# A nanobody against a bacterial DinB-like protein

The surface covered by this nanobody, on a bacterial DinB-like domain-containing protein, was a helical face rich in histidines and aromatic residues, bordered by proline-containing loops and short strands.

Target sequence: MTITLKDILKDHVRTMHGIIRKVIDDITEEESMRTIGSSPNHIKWQTGHLVFAAMLAGGALGAEMHPPEGWDKLFGRGAEPPDKQKHFPPMAQLRAQLYDFQAQIVSQIESVAEDRLTTRRQISGTWEDTPLNAVLFLCGHDFYHCGQIAMIRHDLGRERSFG

Starting nanobody: QVQLQESGGGLVQAGDSLRLSCAASGRGFSSYAVGWFRQAPGKEREFVAASGGGTLYADSVKGRFTISRNNAKNTVYLQMNSLKPEDTAVYYCVASRDDPRFLARLGADLGYWGQGTQVTVSS

This is the structural model for those sequences.
Amino acid sequence: MTITLKDILKDHVRTMHGIIRKVIDDITEEESMRTIGSSPNHIKWQTGHLVFAAMLAGGALGAEMHPPEGWDKLFGRGAEPPDKQKHFPPMAQLRAQLYDFQAQIVSQIESVAEDRLTTRRQISGTWEDTPLNAVLFLCGHDFYHCGQIAMIRHDLGRERSFG
Amino acid sequence: QVQLQESGGGLVQAGDSLRLSCAASGRGFSSYAVGWFRQAPGKEREFVAASGGGTLYADSVKGRFTISRNNAKNTVYLQMNSLKPEDTAVYYCVASRDDPRFLARLGADLGYWGQGTQVTVSS
């Protein structure tokens, strides 16, 4: 049996989704607004930012994913940094949206044409790449934000979440 | 609450130099990767340069443009030398908590953008 590009991509994506879940799933509403140092990027913002990164990954794969109305002003292009923004969605809603997009990404990897996966196309702005490389790059972006969330968790007194 | 204001644009001749400034207000400027994108009419927004934990340049400007940063003044500069007509665009300052490499690829969709300053390079 030969492992396919889709098998490899799906394994990486599921691994990153599991790591994300491990660092955000147990965060309480109060903890979700905590920051570290001078950074304004609390866990709610990190989670919403990852929703929009997931939208980019889905788009690369040919899936249109639509965050709730108004979230673009909180987490998308031109959004103010989070340290003084009001009226963020509940942490439970943010997690639910992210997990739903993550499931859609996995489903789209299973259905996407191999030719699309390996053909260069516009991903974001003038960034042109294969959807395969773009989704793998976004896995690295996911991990970067998991590191920031882990630092906030440590400041809260929680045990280390990464193995 | 990072708010970004660009300045220094204008009309110049090919071969001239310009220096763009991006003044930031708000907390945590030193924690941000800050860079420049540009957009010519009818074109996609294009990454130009970024500064944060290091520097990164688009191939089209490497060797001609230099990004620099003064954290004490909350300001990032783009020194543009040997300007060409194809450099004509609105130049936007963009900030992100992402590393400069992520800003370069994701800033068009996920970054915090200033209002822009026009640079016009005539032949």
């Amino acid at each position: 049996m030969t492992i396919t590009l889709k098998d490899i991509l799906k394994d990486h994506v599921r691994t990153m989704h599991g790591i994300i879940r491990k660092v955000i799933d147990d965060i309480t509403e109060e903890e979700s607004m905590r920051t570290i140092g001078s950074s304004p990027n609390h866990i709610k913002w990190q989670t919403g930012h990852l929703v929009f990164a997931a939208m980019l990954a889905g788009g690369a794969l040919g899936a249109e994913m639509h965050p709730p109305e108004g979230w673009d002003k909180l987490f998308g292009r031109g959004a103010e940094p989070p340290d003084k923004q009001k009226h963020f969605p509940p942490m439970a809603q943010l997690r639910a949206q992210l997990y739903d997009f993550q499931a859609q990404i996995v489903s789209q990897i299973e259905s996407v044409a191999e030719d699309r996966l390996t053909t260069r196309r516009q991903i974001s702005g003038t960034w042109e790449d294969t959807p395969l490389n773009a989704v793998l790059f976004l896995c690295g972006h996911d991990f970067y934000h998991c590191g920031q969330i882990a630092m906030i968790r440590h400041d809260l007194g929680r045990e280390r979440s990464f193995g | 609450q990072v708010q970004l204001q660009e300045s220094g644009g204008g009309l110049v001749q090919a071969g001239d130099s310009l220096r763009l400034s991006c003044a930031a207000s708000g907390r945590g400027f030193s924690s941000y990767a800050v860079g420049w994108f540009r957009q010519a009419p009818g074109k996609e927004r294009e990454f130009v340069a970024a500064s944060g934990g290091g520097t990164l340049y688009a191939d089209s400007v490497k060797g001609r443009f230099t990004i620099s940063r003064n954290n004490a003044k909350n300001t990032v500069y783009l020194q543009m030398n040997s300007l060409k007509p194809e450099d004509t665009a609105v130049y936007y300052c963009v900030a992100s908590r992402d590393d400069p490499r992520f800003l370069a690829r994701l800033g068009a969709d996920l970054g915090y953008w200033g209002q822009g300053t026009q640079v016009t390079v005539s032949s």

Numbering runs sequentially along each chain, with no antibody scheme. All structures and binding outcomes here came from computation rather than experiment. Each design added mutations to the running best, initially the starting nanobody, and was compared with it.

## CDR3 and the edges of the site

Design 1 combined R105L and Y112D in CDR3. Binder R105 had rested on target W127 and F137 and made a backbone hydrogen bond to S124, while binder Y112 had hydrogen-bonded to target W45 and lain along A79, E80 and P81. With both mutations adopted, the binder was predicted to bind far more loosely, and they were dropped. No reliable pose emerged, and the loss could not be assigned to either one.

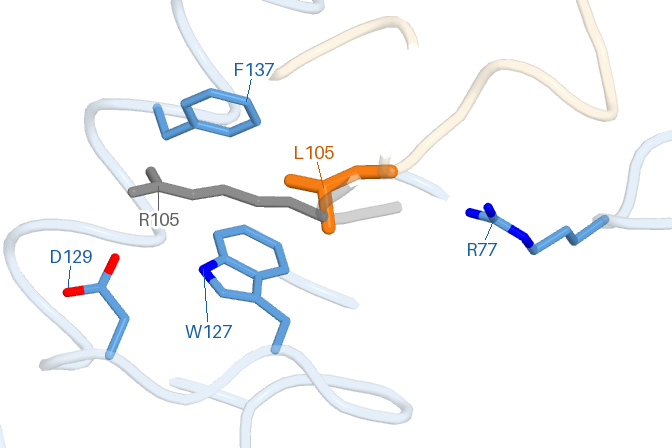
R105L near target R77, W127, D129 and F137, with the old side chain gray, the new one orange and target residues blue. Only one of the repeated predictions is pictured each time, with dashes for its possible hydrogen bonds; the text follows the consensus of the predictions, so the two can differ.

Design 2 made Y112V alone, removing the ring that met target W45 and A79 to P81. The model suggested an equally potent binder, and Y112 stayed. The valine touched only target G78, and binder L110 lost contact with target A53 and L56. The tyrosine's hydrogen bond thus seemed dispensable.

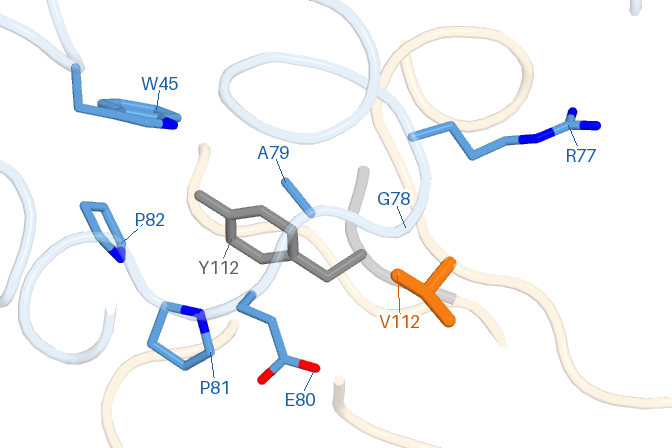
Y112V beside target W45 and the loop from R77 to P82.

Design 3 introduced R101M at a CDR3 arginine that had only grazed target F137. Binding was computed to be stronger, and this became the running best. The methionine settled against target Y144, where an uncharged, flexible chain plausibly suited the aromatic surface. The pose also shifted: binder R97 gained hydrogen bonds to target N41 and E80, while binder D109 and W113 lost contacts with target R77. The benefit may therefore not have been purely local.

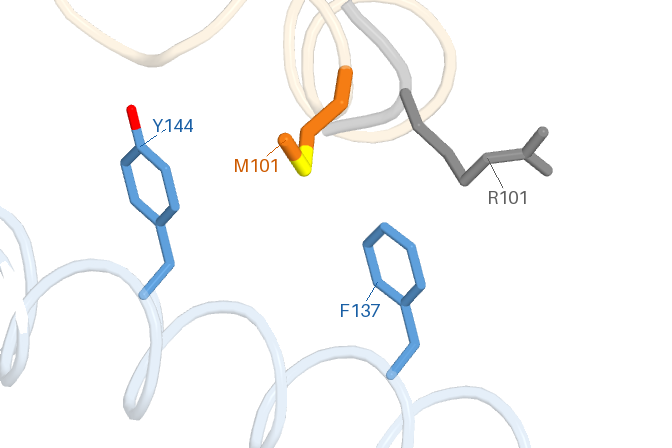
R101M with target F137 and Y144.

## The helical face

Design 4 paired D109A with L110F. Binder D109 had touched target L56 and hydrogen-bonded to S124, and binder L110 had sat against target F52 and L56. One would expect this variant to bind more tightly, and both mutations were kept. A109 made only faint contact, whereas F110 reached target H49 as well as F52 and L56. A larger ring may have filled this patch better, or removing a charge beside a leucine may have helped; the two were not separated.

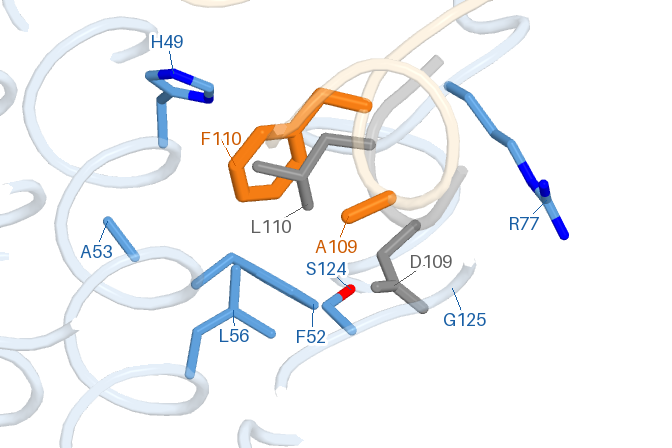
L110F and D109A among target H49, F52, A53, L56, R77 and S124.

Design 5 made D99I, where the CDR3 aspartate had leaned on target Y144. With isoleucine in place, predicted binding was much looser, and the mutation was discarded. The complex could not be modelled with confidence. A side chain branched close to the backbone may have been hard to accommodate here.

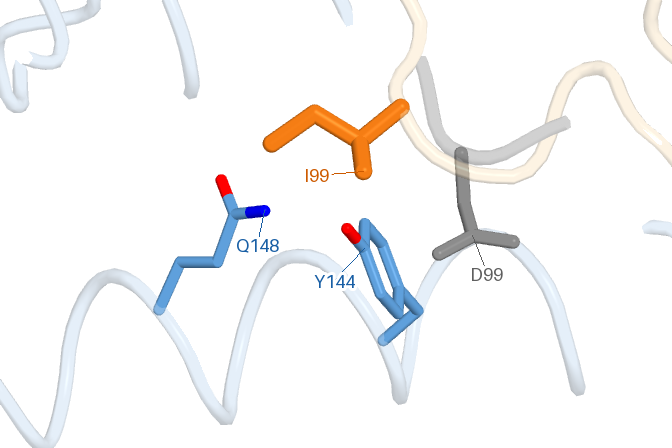
D99I near target Y144 and Q148.

## The loops and strands around the rim

Design 6 tested R97S. This CDR3 arginine had hydrogen-bonded to target N41 and touched W45 and P82. The mutation appeared to leave predicted potency about equal, so the running best stood. Serine kept the W45 contact and a backbone hydrogen bond to N41, suggesting that the long, charged side chain was not needed.

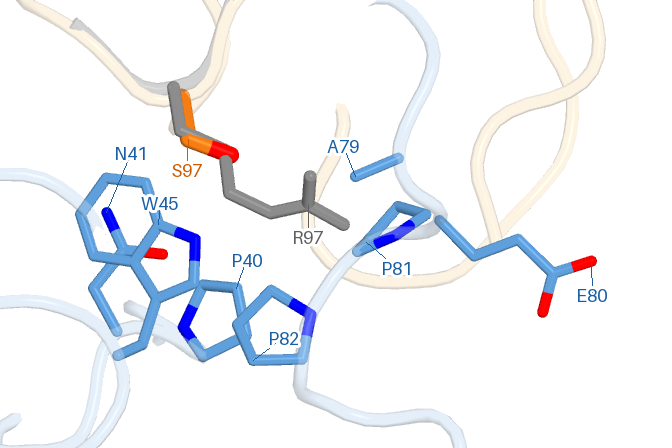
R97S with target N41, W45 and the loop from A79 to P82.

Design 7 combined Y32W in CDR1 with L106I in CDR3. Binder Y32 had just brushed target P81, while binder L106 had nestled among target W127, F137, L138 and H141. The variant was assessed as binding less strongly in the model and was set aside. W32 still hardly met P81, and I106 lost W127. Moving the branch point may have spoiled the leucine's fit, although the tryptophan could also have contributed.

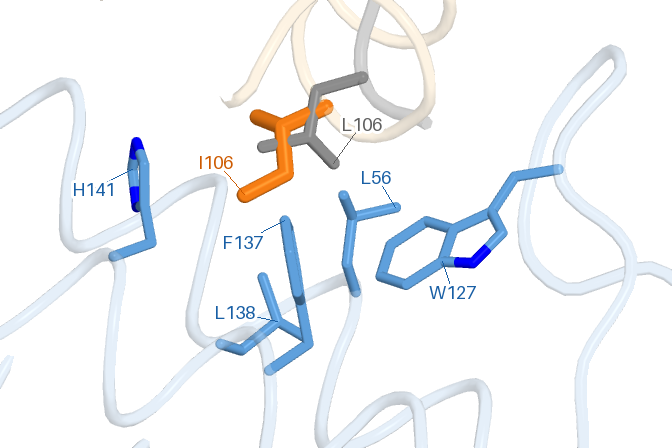
L106I among target L56, W127, F137, L138 and H141.

Design 8 introduced A108E, where the CDR3 alanine had offered only a backbone hydrogen bond to target R77. Tighter binding was expected of this variant, which became the running best. Glutamate kept that bond, lay against target G125 and T126, and hydrogen-bonded to both the backbone and side chain of T126. Its length and carboxylate probably let it use polar groups that alanine could not reach.

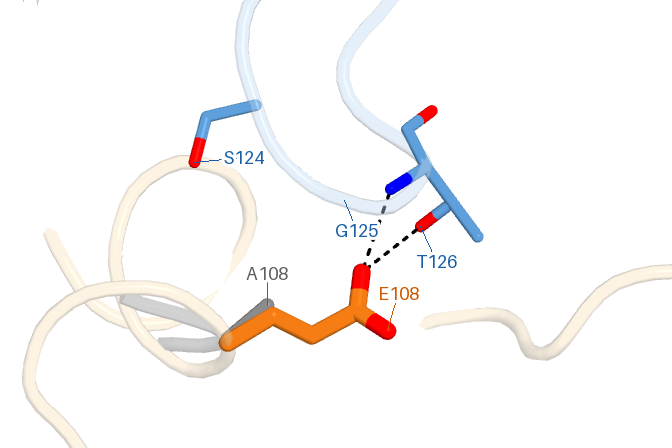
A108E beside target S124, G125 and T126.

Design 9 revisited R97S, now with D99G. Binder R97 had touched target W45, P81 and P82 and made a backbone hydrogen bond to N41; binder D99 had rested on target Y144. Once both were adopted, the binder was predicted to bind more tightly, and they were carried forward. S97 hydrogen-bonded to N41 and still met W45, G99 formed a backbone hydrogen bond to Y144, and binder F102 gained contact with target G140. Since R97S alone had been neutral on an earlier background, glycine was the likelier contributor, perhaps by letting the backbone approach Y144.

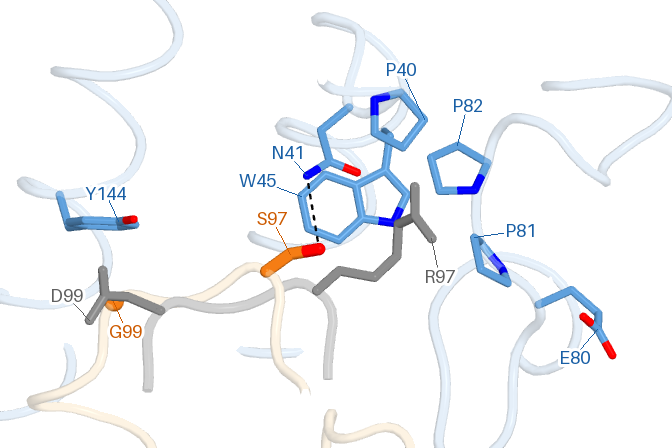
R97S and D99G with target N41, W45, P81, P82 and Y144.

Design 10 made R27K in CDR1. The arginine had hydrogen-bonded to the backbone of target S38 and S39 and contacted P40 and D83. The model suggested unchanged potency, and R27 was retained. Lysine gave up those interactions apart from a faint touch on D83, so these rim contacts apparently added little.

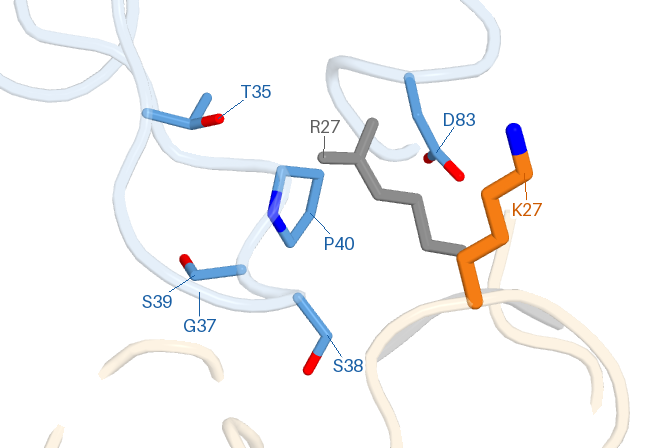
R27K near target S38, S39, P40 and D83.

Design 11 tested R105I, at the arginine lying against target W127 and F137. Binding was computed to be weaker than for the running best, and the mutation was dropped. Isoleucine touched the same rings, but binder G99 lost its hydrogen bond to target Y144. The local contacts did not explain the result, though arginine's positive charge may suit aromatic faces better than a short aliphatic group does.

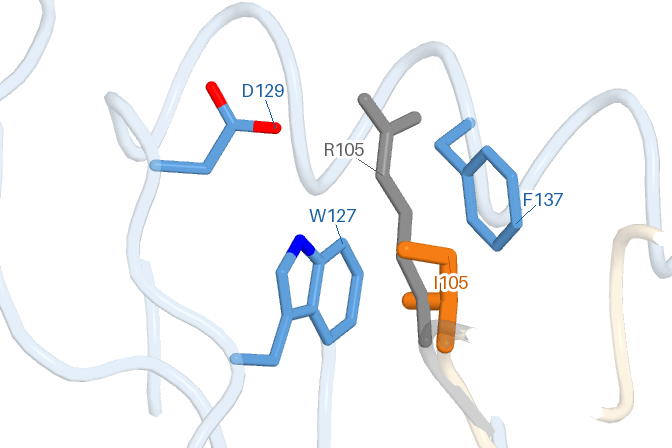
R105I with target W127, D129 and F137.

Design 12 placed S31R in CDR1, where serine had contacted target S39. One would expect this variant to bind more weakly, so S31 stayed. The arginine only skimmed target S38 and S39, and small gains at binder E108 and Y112 did not compensate. The long side chain seemingly found no partner on this loop.

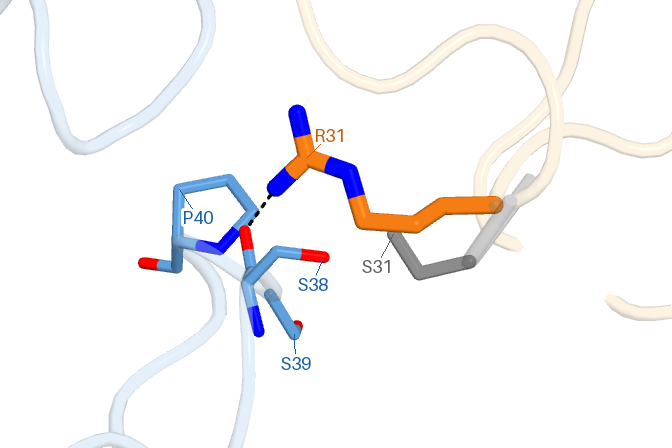
S31R beside target S38, S39 and P40.

## CDR3 against the aromatic residues

Design 13 combined G99H and F110Y. Binder G99 had made its backbone hydrogen bond to target Y144, and binder F110 had contacted target H49, F52 and L56. With these mutations, modelled binding was far looser, and neither was kept. H99 leaned on Y144 without the hydrogen bond, while Y110 lost L56 and bonded to the backbone of target A53. Binder S97 also lost its bond to target N41, and binder D98 some contact with target H141, suggesting that added bulk had disturbed the loop.

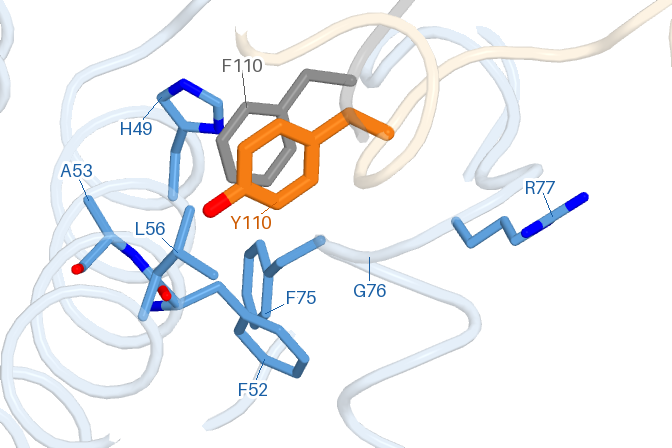
F110Y among target H49, F52, A53, L56 and F75.

Design 14 paired R27A with F102L. Binder R27 had engaged target S38, S39, P40 and D83, while binder F102 had lain across target F137, G140, H141 and Y144. The pair was predicted to make the binder much less potent and was rejected. No dependable pose was found. Because R27K had shed most of the arginine's contacts harmlessly, loss of the F102 ring was the stronger suspect, though it was not tested alone.

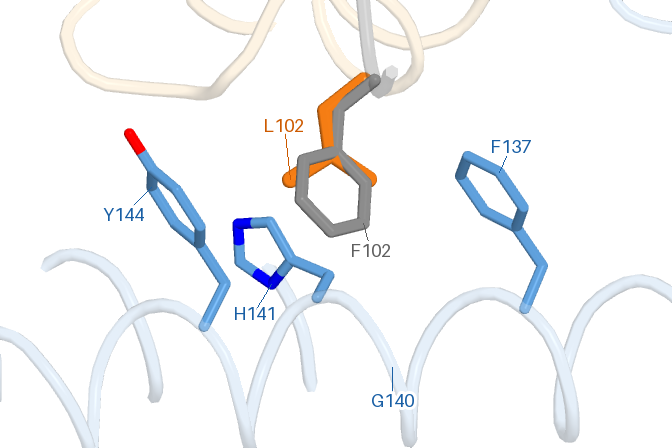
F102L with target F137, G140, H141 and Y144.

Design 15 made G99V alone, at the glycine hydrogen-bonded to target Y144. The variant was assessed as binding far less strongly in the model, and G99 remained. It gave no convincing placement on the target. As with isoleucine earlier, a branched side chain probably crowded this position or restricted the loop's shape.

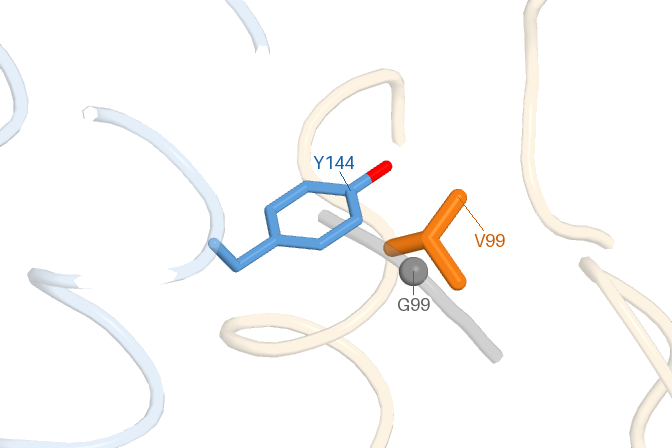
G99V near target Y144, with the variant laid onto the earlier design's pose.

Design 16 combined S97F and G99L. Binder S97 had hydrogen-bonded to target N41 and touched W45, and G99 had bonded to target Y144. Much weaker binding was expected, and both mutations were discarded. The pose was again unresolved. Leucine fitted the pattern of poorly tolerated bulk at binder position 99, so the effect of F97 itself remained unknown.

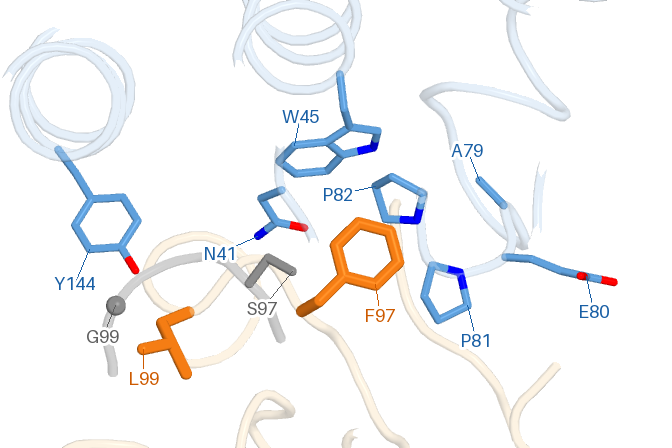
S97F and G99L with target N41, W45, P81, P82 and Y144.

Design 17 isolated F110Y, at the ring contacting target H49, F52 and L56. With tyrosine adopted, the binder was predicted to bind more loosely, and F110 stayed. Y110 kept all those contacts and added hydrogen bonds to the backbone of target F52 and A53. These perhaps failed to repay the cost of removing water from a hydroxyl in a largely nonpolar patch. The drop was smaller than in design 13, implying that G99H had added to that loss.

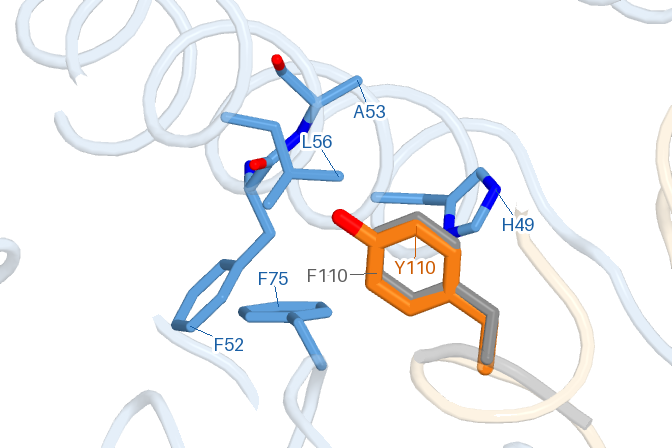
F110Y with target H49, F52, A53, L56 and F75.

Design 18 paired F102Y with A109T. Binder F102 had covered target F137, G140, H141 and Y144, while binder A109 had lightly touched target L56, G76, R77 and S124. The model suggested about equal potency, and the running best was unchanged. Y102 kept the ring's contacts and hydrogen-bonded to the G140 backbone; T109 met L56 and hydrogen-bonded to S124. Both seemed tolerated, unless opposing effects cancelled.

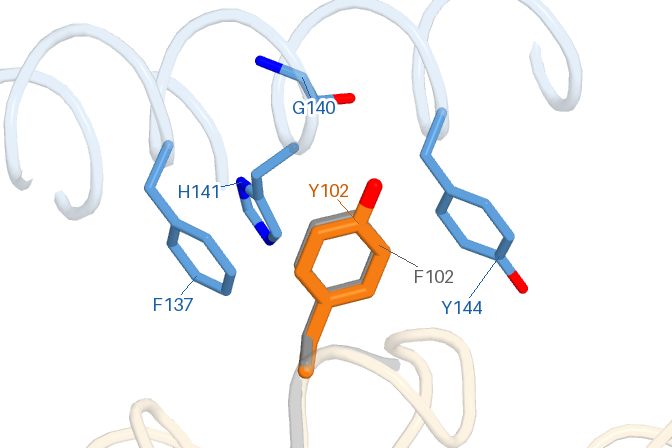
F102Y against target F137, G140, H141 and Y144.

## What this target wants from a binder

The best design overall was design 9, carrying R97S, D99G, R101M, A108E, D109A and L110F, all in CDR3. It had a confidently modelled interface and was predicted to bind far better than the starting nanobody.

Its sequence: QVQLQESGGGLVQAGDSLRLSCAASGRGFSSYAVGWFRQAPGKEREFVAASGGGTLYADSVKGRFTISRNNAKNTVYLQMNSLKPEDTAVYYCVASSDGPMFLARLGEAFGYWGQGTQVTVSS

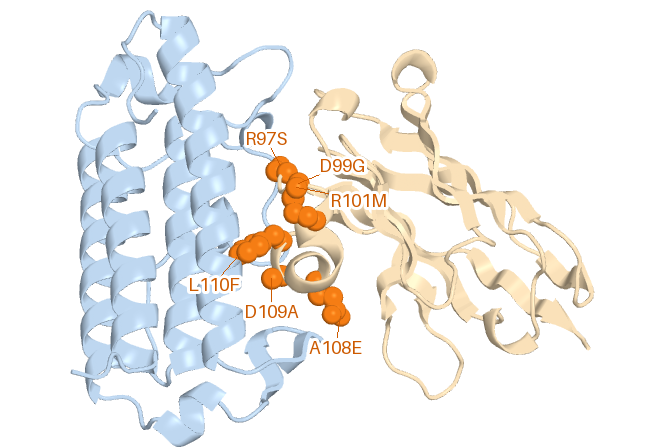
The whole final complex, with the target pale blue, the binder pale orange and side chains that differ from the start shown as orange spheres.

The predictions favored a CDR3 that covered the target's aromatic face with hydrophobic side chains: an aromatic ring at binder position 102 across target F137 to Y144, leucine at 106 against target W127 and L138, and phenylalanine at 110 against target H49, F52 and L56. Methionine was preferred to arginine at binder position 101, and arginine to isoleucine at 105. The evidence for 102 and 106 came only from paired mutations.

Among polar contacts, the predictions favored glutamate at binder position 108, reaching target T126, and glycine at 99, with its backbone bonded to target Y144. Binder D98 hydrogen-bonded to target H49, H141 and H145 in both the starting and best designs, but was never mutated. Binder positions 27, 97 and 112 each tolerated a smaller residue.

The predictions disfavored bulky or branched side chains at binder position 99 most consistently, along with a hydroxyl on the ring at 110 and arginine at 31. Extra hydrogen bonds alone did not reliably improve predicted binding.